# Redesigning a minibinder for a metal-sensitive repressor

A helical methionine, with hydrophobic neighbours and charged flanks, marks the binding site on this metal-sensitive transcriptional repressor from Gordonibacter sp. An230.

The target sequence, possibly a single domain of the protein: MVYRRTISMEQQGCCHRKETPRSAALQDDLQKRLNRVIGQLNGVKGMIEDNRYCGDVLVQLAAAESAVHRISEIMLQDHLETCVVEQIQRGNVEVVDEVMQLLRKFSR

The starting minibinder, 91 residues long: MEEEKLELIFEQVKYSLRLIAEYRVPPRELLKEIADFFLKGPHKLSVEAFREFLEKLVEIIKEELPEPNRGELKEAVERNKEVIEKLEELE

Computed backbone of the complex, before any changes:
């Protein structure tokens, strides 16, 4: 079905690039936050390997989940302030449907 | 959080965004308010919180919509009131 294949290029992977580059400060902040989450998850892997108390592991997992959620919030806000605004200025009203799909995902 | 209430809010958000986007006005304040509400607001949302959010959206539309669209602004206000009434009935 050709129509479904063109619904969202972002959902199909690496062929879609951001037109307005992130600021250097935002890029650095996102990378640092991601590196912290990676460290947290590596720590959790070690705790599980060492048979640490499940309660302690769950606390660390909750911290990692919160950190990932914060990264998602930053990404979505940047997307709205840059890409979505640019598309609306160009008359591409269809981007509103994309915004609604993203909001539904993060509201749950 | 009741799914029916969220659907009413999402439909009004979609309506509000489409209204401004069709005039190619950059809806920066509208998008910021929407993002703040869904991403930074309290996890437990009341009908009062939804009402305050919807009223703020209407105020933003009043500021961003080009003046010659008086009829469309009036319709947006009426739709907002209808959604608020439905939300209150669900509570």
């Amino acid at each position: 079905m050709v129509y479904r294949r063109t619904i969202s290029m972002e959902q199909q992977g690496c062929c879609h690039r951001k037109e307005t580059p992130r600021s250097a400060a935002l890029q650095d902040d996102l990378q640092k936050r991601l590196n912290r989450v990676i460290g947290q998850l590596n720590g959790v892997k070690g705790m599980i390997e060492d048979n640490r108390y499940c309660g302690d592991v769950l606390v660390q997992l909750a911290a990692a989940e919160s950190a990932v959620h914060r990264i998602s919030e930053i990404m979505l806000q940047d997307h709205l302030e840059t890409c979505v605004v640019e598309q609306i200025q160009r008359g591409n009203v269809e981007v509103v449907d994309e915004v609604m799909q993203l909001l539904r995902k993060f509201s749950r | 959080m009741e799914e029916e209430k969220l659907e009413l809010i999402f439909e009004q958000v979609k309506y509000s965004l489409r209204l401004i986007a069709e005039y190619r006005v950059p809806p920066r304040e509208l998008l910021k308010e929407i993002a703040d509400f869904f991403l930074k607001g309290p996890h437990k949302l009341s009908v009062e919180a939804f009402r305050e959010f919807l009223e703020k959206l209407v105020e933003i539309i009043k500021e961003e919509l080009p003046e010659p669209n008086r009829g469309e602004l009036k319709e947006a206000v009426e739709r907002n009131k209808e959604v608020i009434e439905k939300l209150e009935e669900l509570e």

All structures and effects on binding are computed, and none has been tested experimentally.

That methionine is target Met100, covered by Phe10, Val13 and Lys14 of the binder's first helix. The following binder loop passes target Ile88 and Gln89, and the second helix lies against target Leu76, Leu80, Val84, Val85 and Leu103. Each trial mutates the parent, the best binder so far.

## Trial 1: leucine 17 to isoleucine, arginine 28 to phenylalanine, leucine 39 to aspartate

Predicted binding is far weaker, with no reliable pose. In the parent, Leu17 meets target Val96, Arg28 meets target Val85, and Leu39 meets target Glu73, Leu76 and Phe106. Aspartate probably suits that last hydrophobic and acidic patch poorly, though its effect is not isolated.

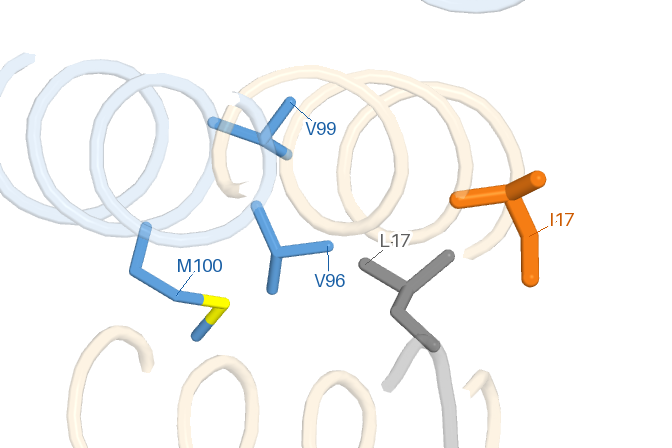
Leucine 17 to isoleucine overlaid on the parent's pose, with the old side chain gray, the new orange, and target Val96, Val99 and Met100 blue. Each close-up shows one of several predicted models, with close polar atoms joined by dashes; the text goes by what most predictions agree on, which may be fewer bonds.

## Trial 2: glutamate 7 to aspartate, arginine 28 to glutamine, lysine 40 to arginine

The variant ranks far worse and cannot be placed confidently. Shortening binder Glu7 may break its salt bridge to target Arg104, but replacing binder Arg28 and Lys40, by target Val85 and Gln77, could also matter.

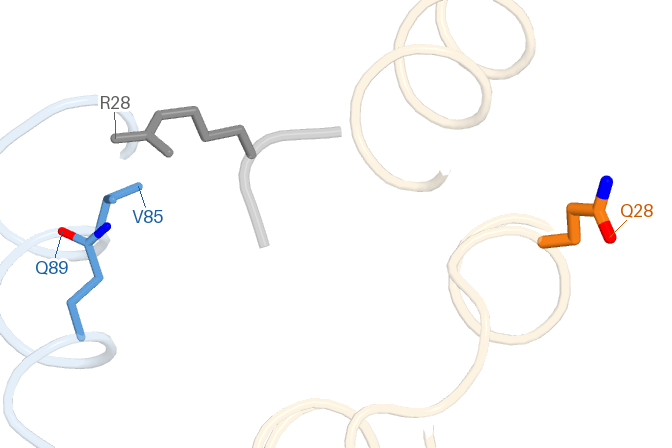
Arginine 28 to glutamine on the parent's pose, with target Val85 and Gln89.

## Trial 3: valine 13 to phenylalanine, arginine 28 to leucine, alanine 35 to leucine

The predicted loss is large, and the pose uncertain. Binder Val13 rests on target Met100 and binder Ala35 grazes target Leu80, so larger side chains may crowd the interface. Binder Arg28 is also gone again.

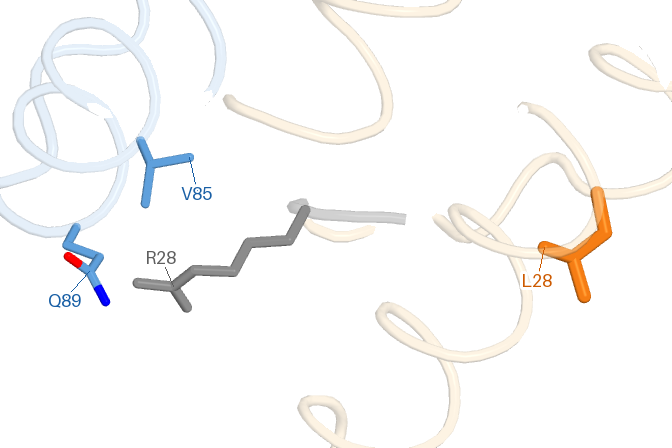
Arginine 28 to leucine on the parent's pose, with target Val85 and Gln89.

## Trial 4: glutamate 3 to alanine

This mutation scores far below the parent, leaving no dependable pose. Binder Glu3, in the first helix, has no steady target partner, so the contacts do not explain the result.

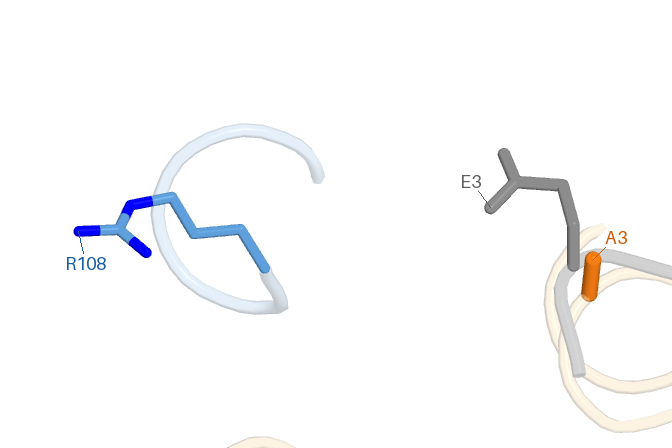
Glutamate 3 to alanine, with target Arg108.

## Trial 5: leucine 6 to lysine

Predicted binding is stronger, and Lys6 is carried forward. The leucine makes no steady target contact, while the lysine just brushes target Arg108. That like-charge encounter hardly explains the gain, though lysine may better suit an exposed spot on the first helix.

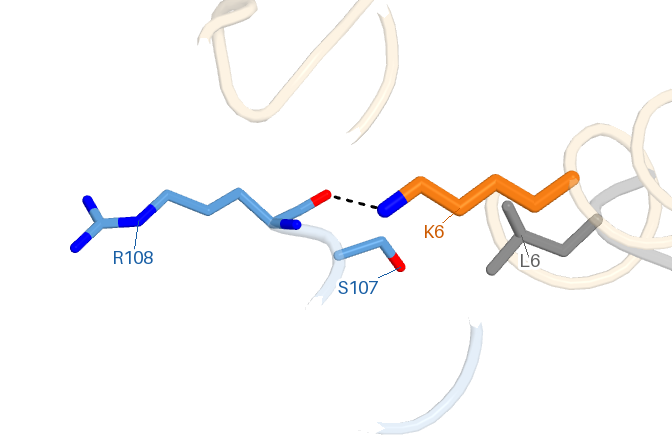
Leucine 6 to lysine, with target Ser107 and Arg108.

## Trial 6: asparagine 80 to serine

The prediction is essentially unchanged, and the parent stays. Neither side chain engages the target from this position in the binder's fourth helix.

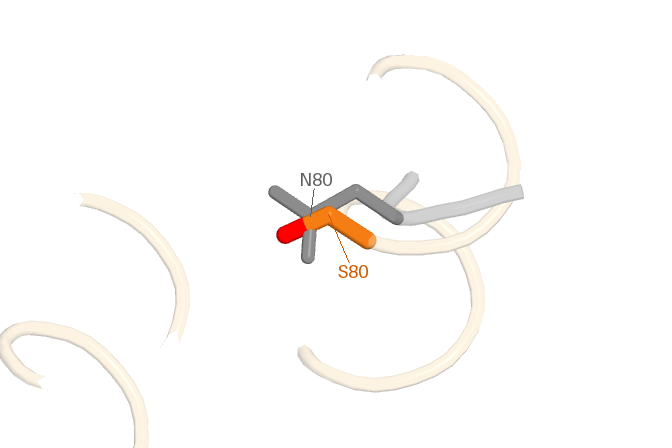
Asparagine 80 to serine, with no target residue close enough to draw.

## Trial 7: arginine 24 to lysine, proline 27 to alanine, arginine 28 to isoleucine

These mutations come out behind in the prediction. In the binder loop, Lys24 keeps target Gly91 but loses Gln89, and binder Ala27 leaves target Ile88. Binder Ile28 and Lys32 pick up target Glu81, apparently too little to offset the looser loop.

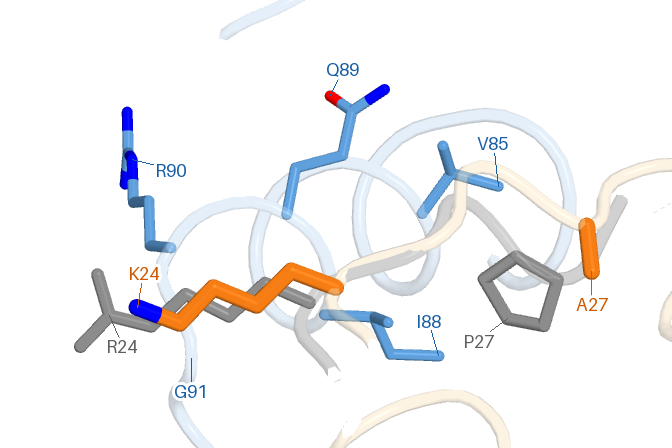
Arginine 24 to lysine and proline 27 to alanine, with target Ile88, Gln89 and Gly91.

## Trial 8: lysine 6 to leucine, leucine 17 to valine, proline 27 to valine

The design ranks far worse, with no trustworthy placement. It undoes the favorable Lys6 and alters the binder's contacts with target Val96 and Ile88. At position 17, valine's shorter reach and lower helix propensity may add to the loss.

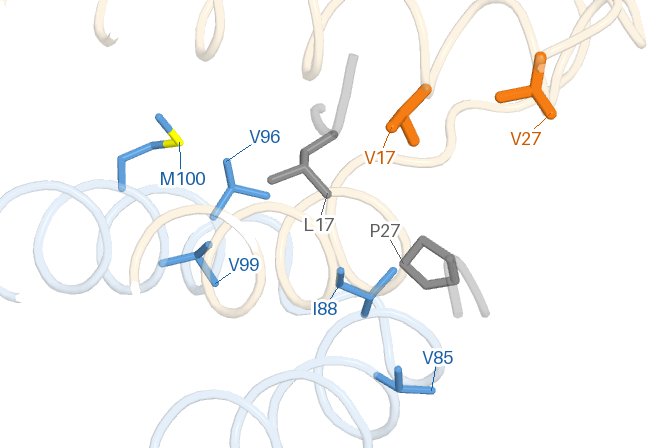
Leucine 17 and proline 27 to valine on the parent's pose, with target Ile88 and Val96.

## Trial 9: isoleucine 20 to leucine, proline 27 to alanine, lysine 40 to asparagine

A predicted gain makes this the new parent. Where binder Lys40 only grazes target Gln77, Asn40 hydrogen-bonds to target Gln77 and Arg70, and the backbone of binder Leu39 also bonds to that arginine. A neutral amide plausibly approaches arginine more easily than lysine does. Binder Leu20 brushes target Ile88, and binder Ala27 this time stays against it. No mutation can take sole credit.

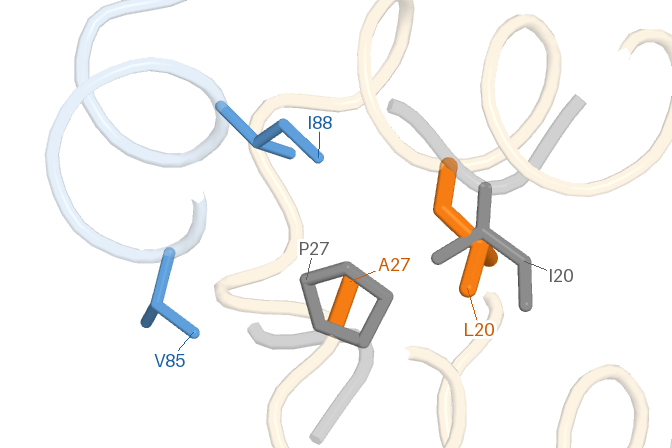
Proline 27 to alanine and isoleucine 20 to leucine, with target Val85 and Ile88.

## Trial 10: phenylalanine 10 to valine

Predicted binding is much weaker, and no clear pose emerges. Binder Phe10 spans target Met100, Leu103 and Arg104, a surface that valine is probably too short to cover.

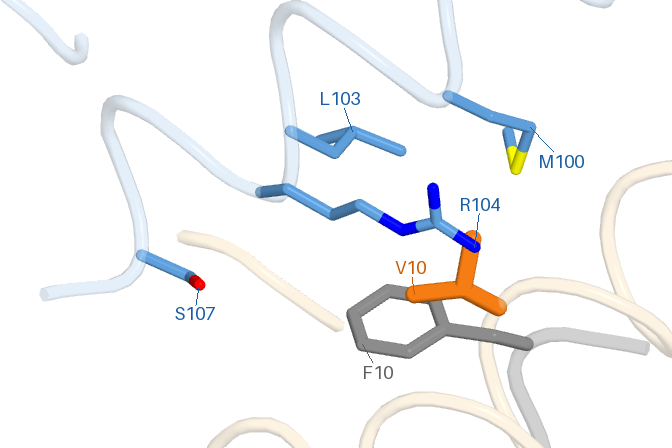
Phenylalanine 10 to valine, with target Met100, Leu103 and Arg104.

## Trial 11: phenylalanine 10 to histidine, valine 25 to glycine, asparagine 40 to histidine

This set scores far below the parent. The more polar binder His10 hydrogen-bonds to target Arg104 but gives up Leu103, while binder His40 loses the hydrogen bonds to target Arg70 and Gln77. Either could be costly, as could a binder loop made more flexible by Gly25.

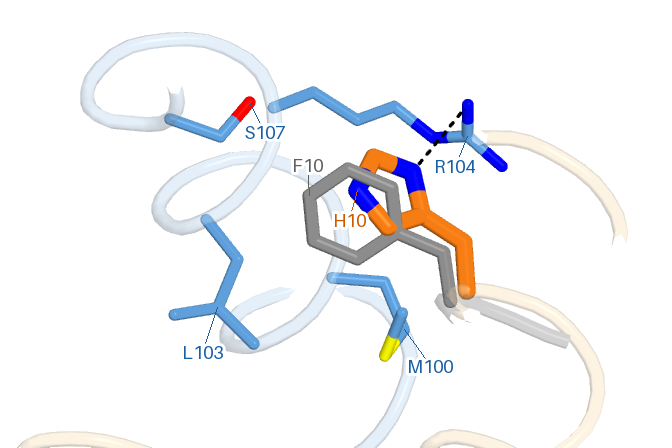
Phenylalanine 10 to histidine, with target Met100, Leu103 and Arg104.

## Trial 12: glutamate 11 to phenylalanine, lysine 14 to arginine, valine 25 to phenylalanine

The result is a large predicted loss without a reliable pose. Phenylalanine cannot keep binder Glu11's salt bridge to target Arg104. Added bulk at binder positions 14 and 25, by target Met100 and Ile88, may contribute.

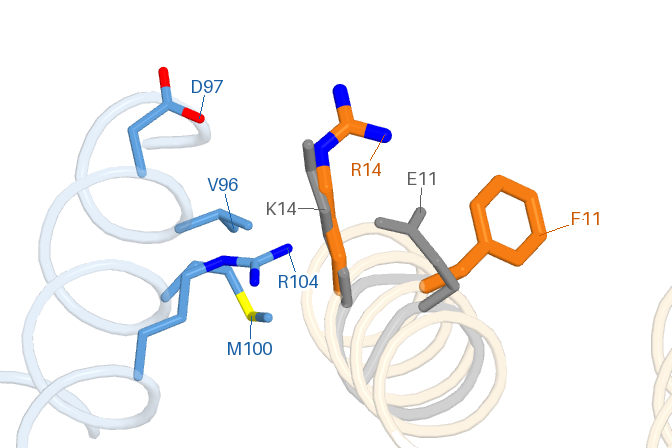
Lysine 14 to arginine and glutamate 11 to phenylalanine on the parent's pose, with target Asp97, Met100 and Arg104.

## Trial 13: alanine 35 to glycine

The variant ranks about level and is not kept. Binder Ala35 sits against target Gln77, which glycine only skims. New contacts from binder Lys32 to target Gln77 and Glu81 may compensate.

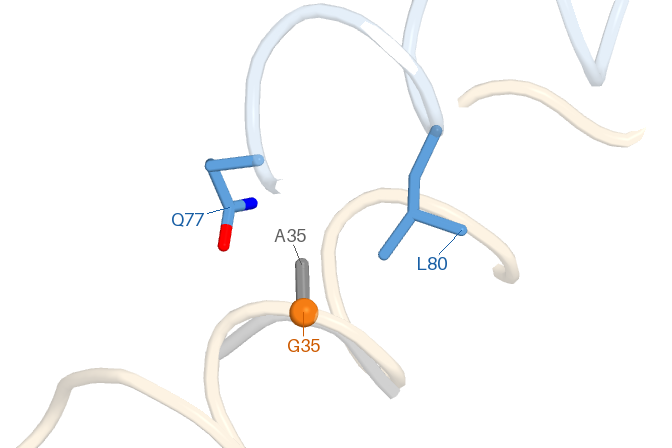
Alanine 35 to glycine, with target Gln77 and Leu80.

## Trial 14: leucine 31 to glycine

Predicted binding hardly moves, and the parent stays. Glycine gives up most of binder Leu31's packing against target Leu80, Val84 and Val85. Neighbours seem to fill in, as binder Leu30 reaches target Ile88 and binder Ile34 reaches target Leu80.

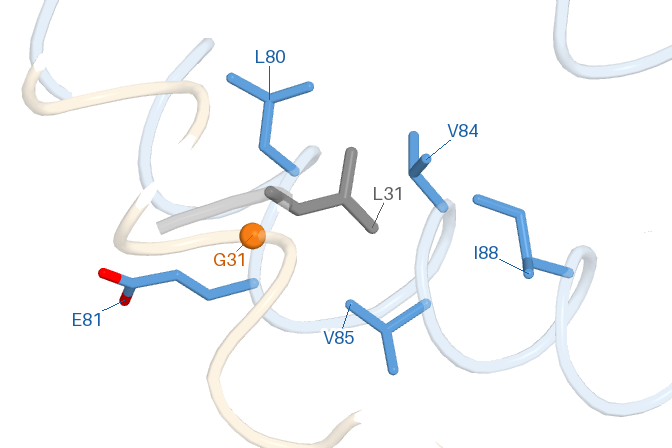
Leucine 31 to glycine, with target Leu80, Val84 and Val85.

## Trial 15: arginine 24 to methionine, proline 26 to glutamate, phenylalanine 38 to tyrosine

The trio falls far behind in the prediction, its pose unresolved. Methionine cannot reproduce binder Arg24's hydrogen bond to the target Arg90 backbone. Losing proline may also loosen the binder loop, and tyrosine may bring an unwelcome hydroxyl near target Leu103.

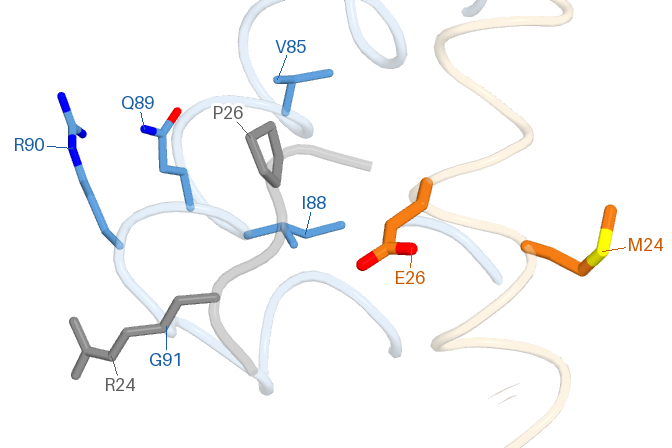
Arginine 24 to methionine and proline 26 to glutamate on the parent's pose, with target Gln89, Arg90 and Gly91.

## Trial 16: proline 26 to tryptophan, leucine 31 to tyrosine, lysine 32 to histidine

This combination ranks far worse. Binder Trp26 finds target Val85 and Ile88, but binder Tyr31 retains only target Leu80, and binder His32 has no steady partner. Binder Arg24 also loses its hydrogen bond, suggesting that the large rings displace the loop.

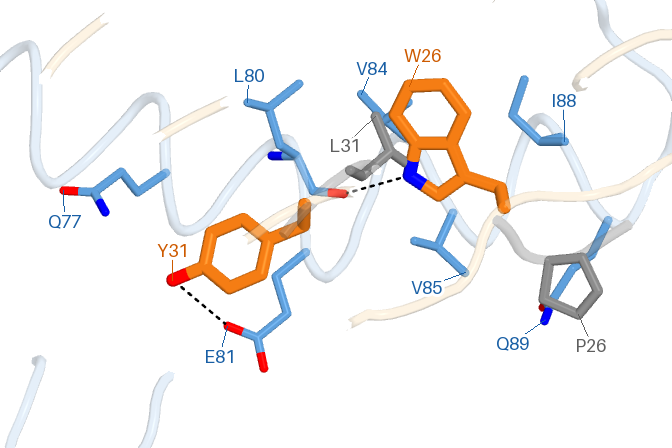
Leucine 31 to tyrosine and proline 26 to tryptophan, with target Leu80, Val85 and Ile88.

## Trial 17: phenylalanine 10 to leucine, valine 25 to leucine, alanine 76 to valine

The design comes out ahead in the prediction and becomes the parent. Binder Leu10 keeps phenylalanine's contacts with target Met100, Leu103 and Arg104. Binder Leu25 only grazes target Gln89, and binder Val76 makes no steady contact. New hydrogen bonds join binder Lys6 to target Ser107 and the binder Ala27 backbone to target Gln89, perhaps reflecting better seating, though no mutation is isolated.

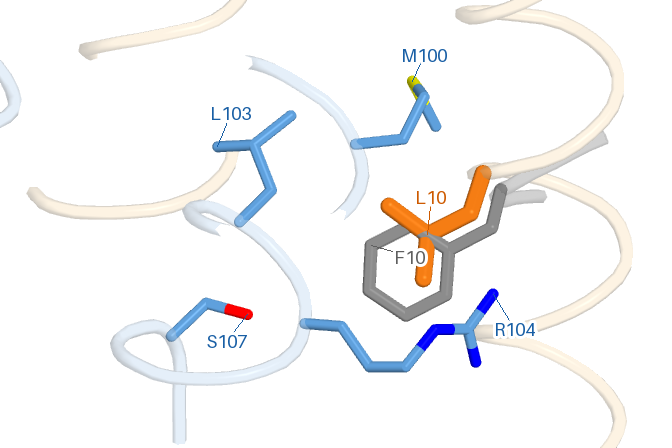
Phenylalanine 10 to leucine, with target Met100, Leu103 and Arg104.

## Trial 18: lysine 14 to glutamate, histidine 43 to proline, glutamate 88 to arginine

The variant scores about even with the parent and is not kept. Binder Glu14 still lies on target Met100, which may matter more than its like charge near target Asp97. Binder Pro43 just reaches target Arg108, and binder Arg88 has no steady target contact.

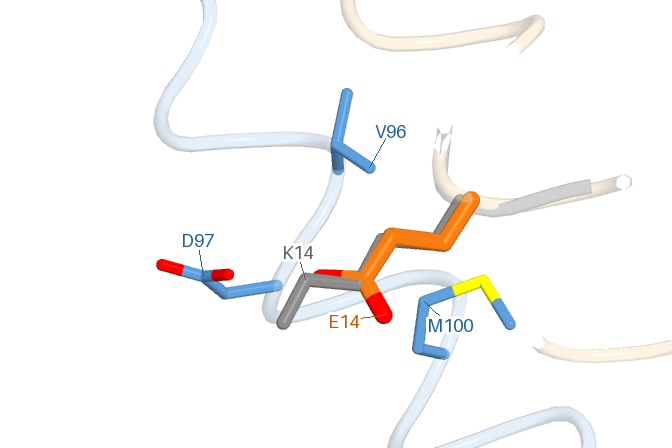
Lysine 14 to glutamate, with target Asp97 and Met100.

## The final design

The best design comes from trial 17 and ranks far better than the start in predicted binding. It carries Lys6, Leu10, Leu20, Leu25, Ala27, Asn40 and Val76.

Its sequence: MEEEKKELILEQVKYSLRLLAEYRLPARELLKEIADFFLNGPHKLSVEAFREFLEKLVEIIKEELPEPNRGELKEVVERNKEVIEKLEELE

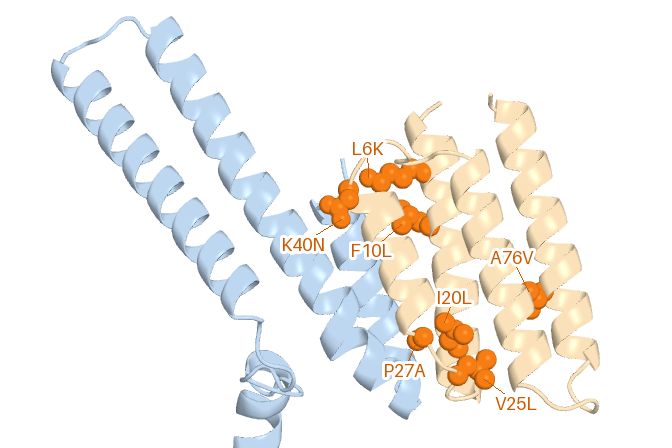
The final complex, with the target pale blue, the binder pale orange and side chains changed from the start as orange spheres.

## What this target wants

The predictions favor a hydrophobic side chain at binder position 10 long enough to cover target Met100 and Leu103, such as leucine or phenylalanine. Binder Val13, Leu17, Ile34, Phe38 and Leu39 extend that nonpolar face. Around it, the favored design places Lys6 by target Ser107, Glu7 by target Arg104, Arg24 on the target Arg90 backbone, and Asn40 against target Arg70 and Gln77. Binder positions 31 and 35 each tolerate glycine.

The predictions argue directly against valine at binder position 10 and, for unclear reasons, alanine at 3. More tentatively, since these mutations come in groups, they disfavor beta-branched residues at 17, bulky aromatics at 13, 25, 26 and 31, aspartate at 39, and the loss of binder Glu11, Arg24 or Arg28.